Client: Which surface of the target does this nanobody cover?

Consultant: It covers a face of beta strands and neighboring loops on a STAS domain-containing protein from Planctomycetaceae. All structures and outcomes here come from computation, not from experiment.

Client: Here is the target sequence: MTDLSKHFHLYKRGKLTLIGFDARHLDDPTIAADCLDRLLELVDSHQCEVLVVDLMDVKVVSSWILGVLAAVKRHGIDVELYHPTAELRDVLATTHLDNLLHIRHDKQTDETS

And here is the starting nanobody: QVQLQESGGGLVQPGGSLRLSCAASGSIFSIYVMGWYRQAPGKQREQVATILWNGRTDYADSVKGRFTISRDNAKNTVYLQMNSLKPEDTAVYYCNAARRIGGRGAEESWGQGTQVTVSS

This is the structural model for those sequences.
């Protein structure tokens, strides 16, 4: 198994896969390419259908991380984003990535919208 | 550091129902991803159900349609409703809580387990 602790931390594996990022390591484009490769390997090996991303600790926005998540979506995996900062939420709206990536809110009830 | 205590296990006949509870204390419950796992004698511990911060769920194929996980953040409690129980569901059921630790890793806590026995 590839050591994933340098780029993201795996909470759950399977059809619903849950990760969190280490934002300190994601400013470098070289690290971004490796992160995508590792994510694609992970989702394929576990037949993942939904990738859930915990953004609680992502304080600094890097546009390439959003590109990585969009690439996972284009690979056929639904992507759900949890706990984005207000800054990150604004970037998602400005880049129109909120059309591809599903932002979930902490305080709303689980209702269809 | 969350502390977890399971309850509600017991002996039940095939086709019966049980509801497991897991009370959490010592930390902000709402930041944890909660789940139920089980381990039968001689087998590896397996995931049964996962529930996210906002109520989104995931189930093992073997229990989908029969088991329902839910959480009550106000009471710091997660539940597992188990219907249509089968002898193959016999196991020790464990509550699990996980969260991200400041960008450096994940914290995982386990309860001590509660026995569920499905037997004629």
């Amino acid at each position: 198994m590839t050591d994933l602790s340098k780029h993201f931390h795996l909470y759950k594996r399977g059809k619903l896969t849950l990760i969190g990022f280490d934002a300190r390591h994601l400013d470098d484009p070289t690290i971004a390419a490796d992160c995508l490769d590792r994510l694609l390997e992970l989702v394929d090996s576990h037949q993942c259908e939904v990738l859930v991303v915990d953004l609680m600790d992502v304080k600094v926005v890097s546009s390439w991380i959003l590109g990585v998540l969009a690439a996972v979506k284009r690979h056929g995996i639904d992507v759900e984003l949890y706990h984005p900062t207000a800054e990150l939420r604004d970037v998602l709206a400005t880049t129109h990535l909120d059309n591809l990536l599903h932002i979930r809110h902490d305080k709303q009830t689980d209702e269809t919208s | 550091q969350v502390q977890l205590q399971e309850s509600g296990g017991g002996l039940v006949q095939p086709g019966g129902s049980l509801r497991l509870s897991c009370a959490a204390s010592g930390s902000i419950f709402s930041i944890y991803v909660m789940g139920w796992y089980r381990q039968a004698p001689g087998k590896q511990r397996e995931q049964v159900a996962t529930i996210l911060w906002n109520g989104r769920t995931d189930y093992a194929d073997s229990v989908k349609g029969r088991f329902t996980i839910s959480r009550d953040n106000a009471k710091n409690t997660v539940y597992l409703q188990m219907n249509s129980l089968k002898p193959e569901d016999t196991a020790v059921y464990y509550c699990n809580a996980a969260r991200r630790i400041g960008g450096r890793g994940a914290e995982e806590s386990w309860g001590q387990g509660t026995q569920v026995t499905v037997s004629s």

How do they meet?

Consultant: Numbering runs sequentially along each chain, with no antibody scheme. In the binder's CDR1, V33 rests against target K12 and L18. In CDR2, L52 and W53 cover a largely hydrophobic patch around target Y82, while R56 pairs with target E80. From CDR3, R100 reaches target Y11 and D57.

Client: What does V to I at position 33 of the binder do?

Consultant: It is expected to hurt. Valine fits against target K12 and L18, whereas the mutant has no reliably predicted placement. Isoleucine is only one carbon larger, so space there may be limited.

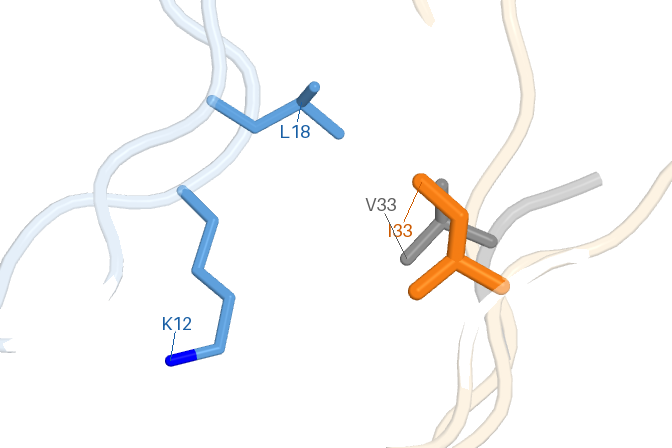
V to I at position 33 beside target K12 and L18, with the old side chain gray, the new one orange and target residues blue. In every panel, a dashed line is a polar contact in that particular model; only those that persist from model to model count as bonds in the text.

Client: And R to E at position 100?

Consultant: That mutant is predicted to bind far worse. R100 lies against target Y11 and G20, hydrogen bonds to the backbone of F21 and forms a salt bridge with D57. No dependable pose emerges with glutamate, which would plausibly be repelled by that aspartate.

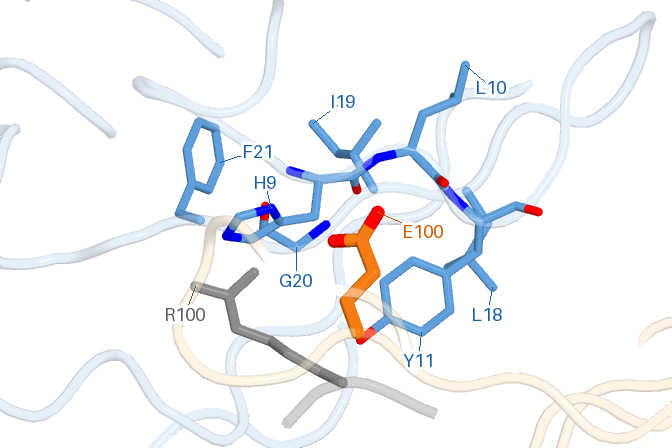
R to E at position 100, overlaid on the earlier pose near target Y11, G20 and F21.

Client: What about N to S at position 54, in CDR2?

Consultant: The calculation disfavors it. N54 both touches target Y82 and hydrogen bonds to it. Serine is also polar but may be too short to do the same, although the mutant's placement is too uncertain to tell.

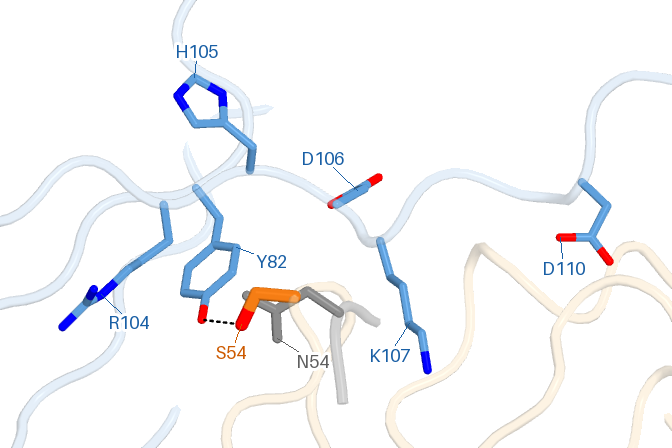
N to S at position 54, with target Y82, D106 and K107.

Client: Suppose CDR3 takes R to I at both positions 99 and 100.

Consultant: The pair underperforms badly in silico. R99 only grazes target Y11, but R100 supplies a charge and side-chain hydrogen bonding that isoleucine cannot. That loss is a likely cause, though the pose is unresolved and the mutations are not separated.

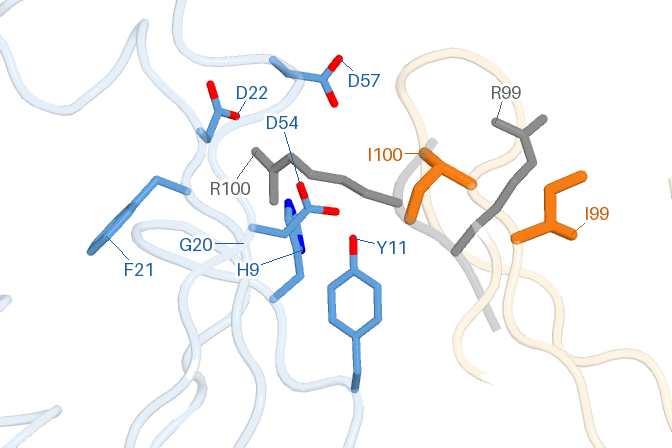
R to I at positions 99 and 100, overlaid on the earlier pose near target Y11 and D57.

Client: How do R to K at position 104 and G to N at position 105 fare?

Consultant: They are strongly disfavored by the calculation, with no clear binding geometry. Both original residues merely brush target H9, so the contacts do not explain it. Perhaps the loop depends on glycine's flexibility.

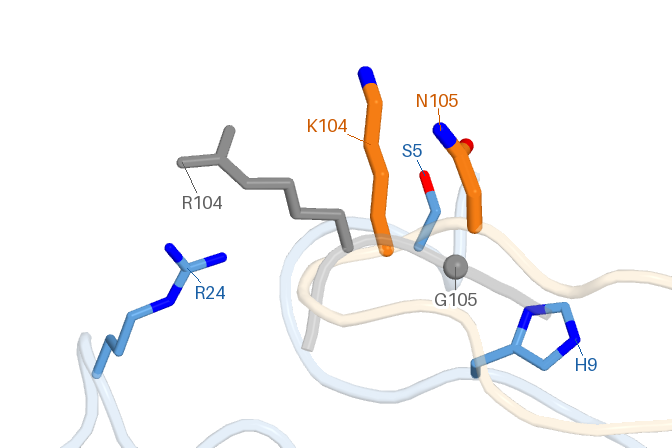
R to K at position 104 and G to N at position 105, with target S5, H9 and R24.

Client: What of R to W at position 56 with R to L at position 100?

Consultant: Together they are expected to hurt a great deal. The arginines form salt bridges with target E80 and D57, respectively. Hydrophobic replacements can make neither, which may be why the mutant finds no convincing position.

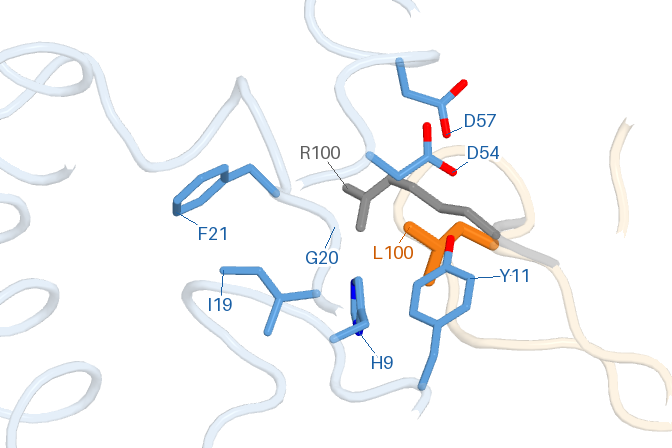
R to L at position 100, overlaid on the earlier pose near target Y11, D54 and D57.

Client: And L to Y at position 52 with G to F at position 102?

Consultant: Predicted binding is much worse. L52 nestles against target V52 and Y82, while G102 skims target D57. The aromatic rings could crowd the interface or reshape a loop, but without a trustworthy pose neither can be singled out.

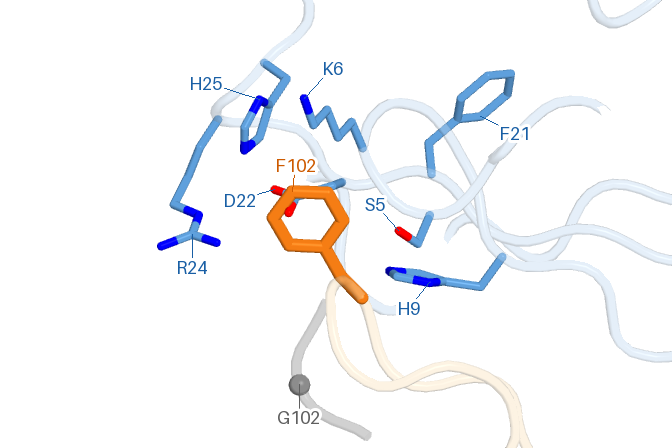
G to F at position 102, overlaid on the earlier pose near target H9, D22 and R24.

Client: What happens with V to A at position 33 and G to P at position 102?

Consultant: This mutant underperforms in silico. Alanine hardly reaches target K12 and L18, and proline, like glycine, only skims target D57. Binder Y37 and A106 gain packing against target K12 and H9, respectively, but binder R56 comes near the like-charged target R104. Looser packing at position 33 or that repulsion may outweigh the gains.

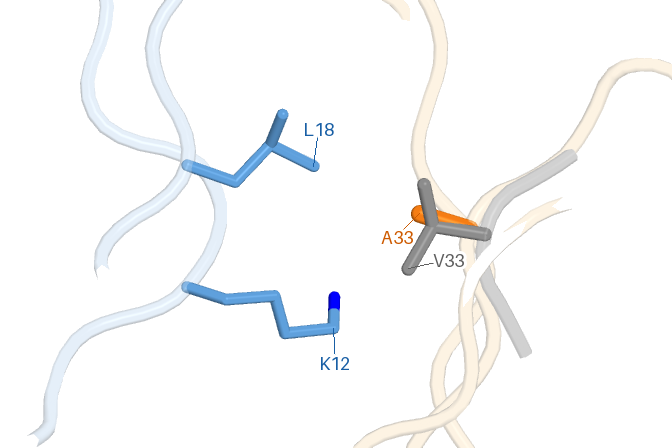
V to A at position 33, with target K12 and L18.

Client: How about F to I at position 29 plus R to E at position 99?

Consultant: The calculation heavily disfavors them and leaves the pose uncertain. The contacts offer little explanation, since F29 in CDR1 has no consistent partner and R99 scarcely meets target Y11. Altered loop support or the charge reversal could matter.

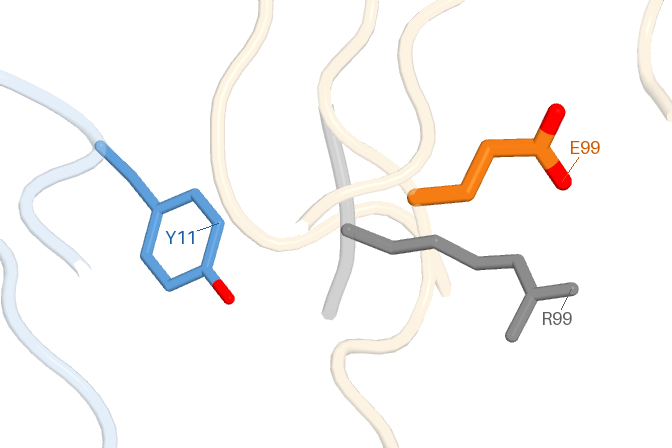
R to E at position 99, beside target Y11.

Client: Within CDR2, what about L to V at position 52 and R to L at position 56?

Consultant: That combination is predicted to bind far worse, and it cannot be placed reliably. Valine may fall short of target V52 and Y82. Leucine might still touch target L16, as R56 does, but cannot replace the salt bridge to E80.

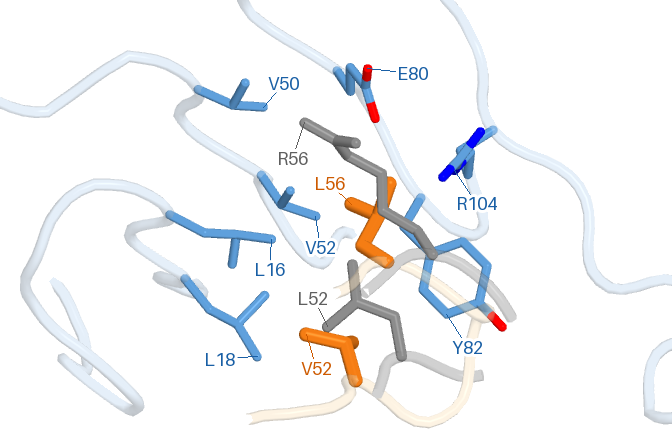
L to V at position 52 and R to L at position 56, with target L16, V52, E80 and Y82.

Client: What does W to H at position 53 do?

Consultant: It is expected to hurt severely. The tryptophan spreads across target L18, D54, Y82 and H83. Histidine gives no settled pose, suggesting that a smaller, more polar ring cannot cover this patch.

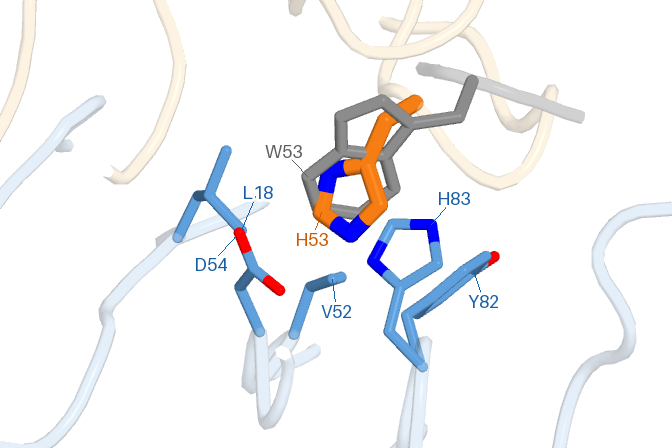
W to H at position 53, overlaid on the earlier pose near target L18, Y82 and H83.

Client: And L to I at position 52 with W to R at position 53?

Consultant: The mutant underperforms by a wide margin in silico, with its geometry in doubt. Arginine could in principle pair with target D54, but it lacks tryptophan's broad ring. Isoleucine's different branching may also disturb the fit against target V52 and Y82.

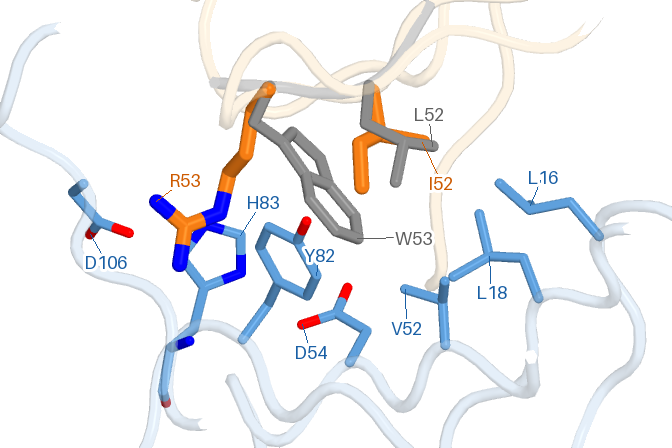
L to I at position 52 and W to R at position 53, overlaid on the earlier pose near target V52, D54 and Y82.

Client: What about T to R at position 50 and G to R at position 105?

Consultant: They are sharply disfavored by the calculation. T50 in CDR2 sits against target K12, where a long positive side chain could bring crowding and repulsion. No firm pose confirms that, and losing the glycine near target H9 may contribute.

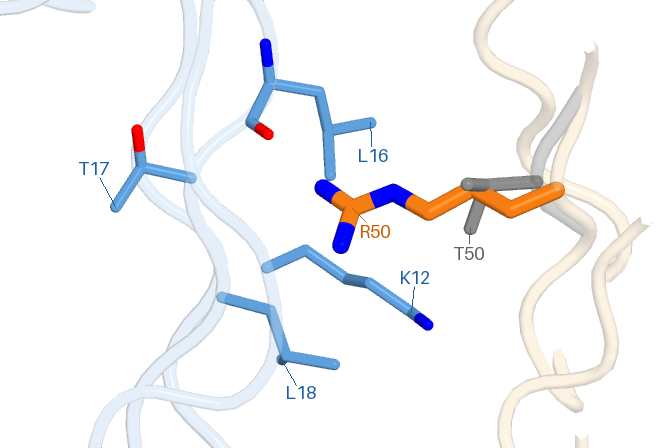
T to R at position 50, overlaid on the earlier pose near target K12, L16 and L18.

Client: How does G to A at position 102 fare alone?

Consultant: Predicted binding is essentially unchanged, and the mutation is not kept. Alanine makes the same glancing contact with target D57, so a methyl group seems tolerated without adding anything.

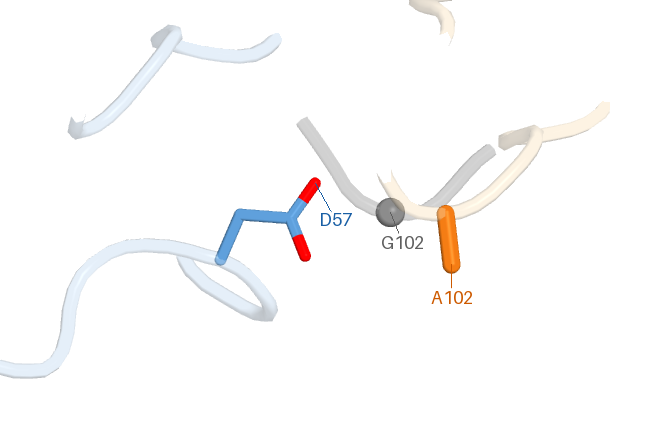
G to A at position 102, beside target D57.

Client: And V to I at position 33 with G to Y at position 102?

Consultant: This pair is predicted to bind worse, so the starting sequence remains the best design so far. The mutant's contacts are uncertain. Isoleucine beside target K12 and L18 is already disfavored alone, and tyrosine evidently does not rescue it.

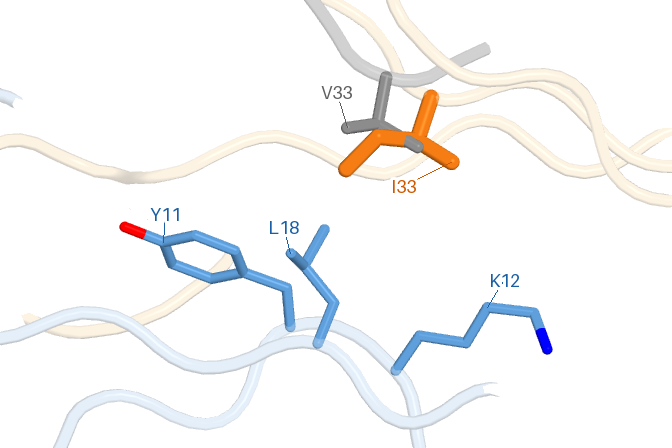
V to I at position 33, with target Y11, K12 and L18.

Client: What comes of R to S at position 99 with R to H at position 104?

Consultant: It greatly outperforms the starting sequence in silico and becomes the best design so far. S99 still only grazes target Y11. Where binder R104 brushed target H9, H104 lies against target R24 and hydrogen bonds to it through its own backbone.

The pose also shifts. Binder Y32 now meets target Y11 and L18 and hydrogen bonds to target D54, while binder V33 leaves target L18 and binder L52 leaves target V52 and Y82. Shedding long, positive side chains may allow this rearrangement, but neither mutation can be credited alone.

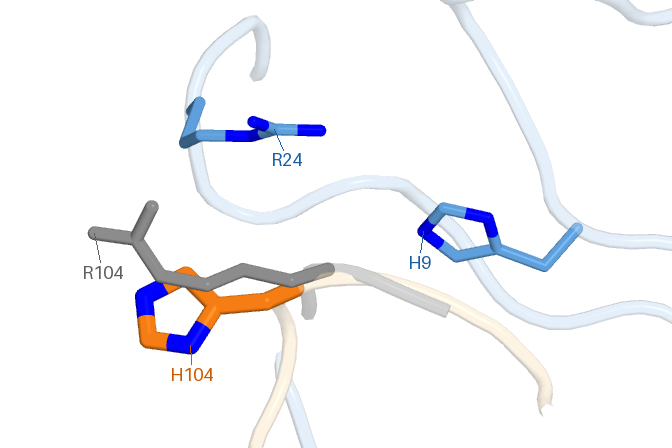
R to H at position 104, with target H9 and R24.

Client: With those carried forward, what does D to L at position 58 do?

Consultant: It is expected to hurt greatly. In the shifted pose, D58 of CDR2 touches target K12 and forms a salt bridge with it. Leucine is similar in size but uncharged, and it yields no reliable pose, which points to a need for the charge.

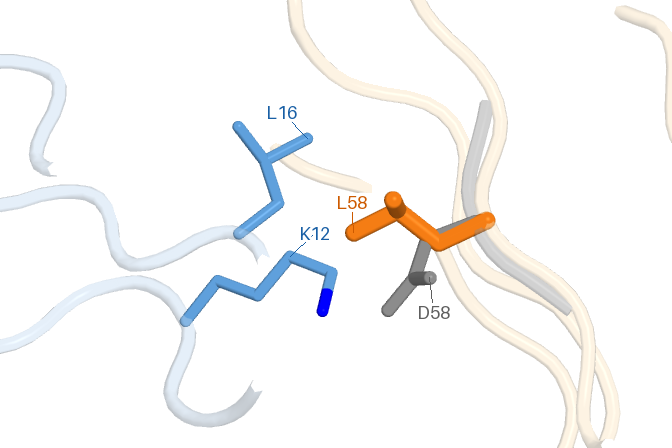
D to L at position 58, overlaid on the earlier pose near target K12 and L16.

Client: And D to E at position 58?

Consultant: The calculation favors it, making this the best design so far. Glutamate keeps the salt bridge with target K12, adds hydrogen bonds to the backbone of target K15 and L16, and rests against K15. Its extra carbon probably gives the carboxylate the reach to do so.

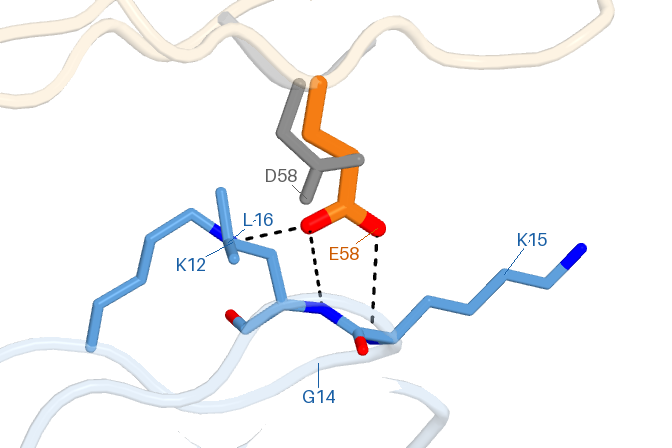
D to E at position 58, with target K12, G14, K15 and L16.

Client: Which design is best overall?

Consultant: The one combining R to S at position 99, R to H at position 104 and D to E at position 58. It is predicted to bind far better than the start, though its modelled interface carries only moderate confidence.

Its sequence is: QVQLQESGGGLVQPGGSLRLSCAASGSIFSIYVMGWYRQAPGKQREQVATILWNGRTEYADSVKGRFTISRDNAKNTVYLQMNSLKPEDTAVYYCNAASRIGGHGAEESWGQGTQVTVSS

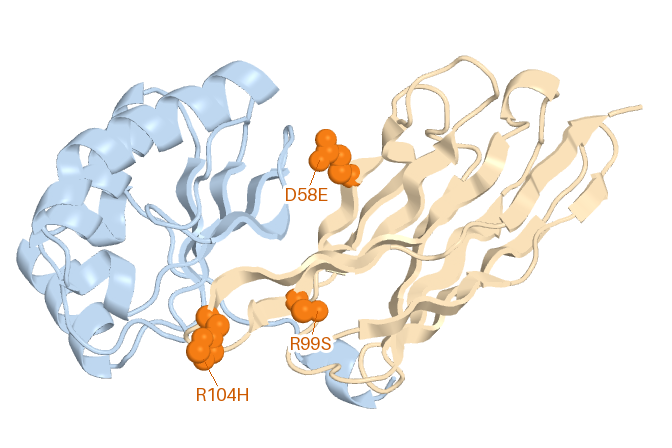
The whole final complex, with the target pale blue, the binder pale orange and side chains that differ from the start as orange spheres.

Client: So what does this target want from a binder?

Consultant: The predictions favor a hydrophobic center flanked by matching charges. In the final model, binder W53 covers target L18, V52, Y82 and H83, and binder L52 meets target K12, L16 and L18. Binder Y32 and V33 lie against target Y11, while binder N54 hydrogen bonds to target Y82.

Around that center, they favor arginine at position 100 for target D54 and D57, arginine at 56 for target E80, and an acid at 58, preferably glutamate, for target K12 and the nearby backbone. Serine at 99 and histidine at 104 are favored as a pair, although neither makes a steady contact in the final model.

The calculations argue against shrinking binder W53 or N54, enlarging V33, reversing the charge at 100 or removing it at 58. Replacing binder T50, L52, R56 or G105 also looks risky, but that evidence comes only from combined mutations.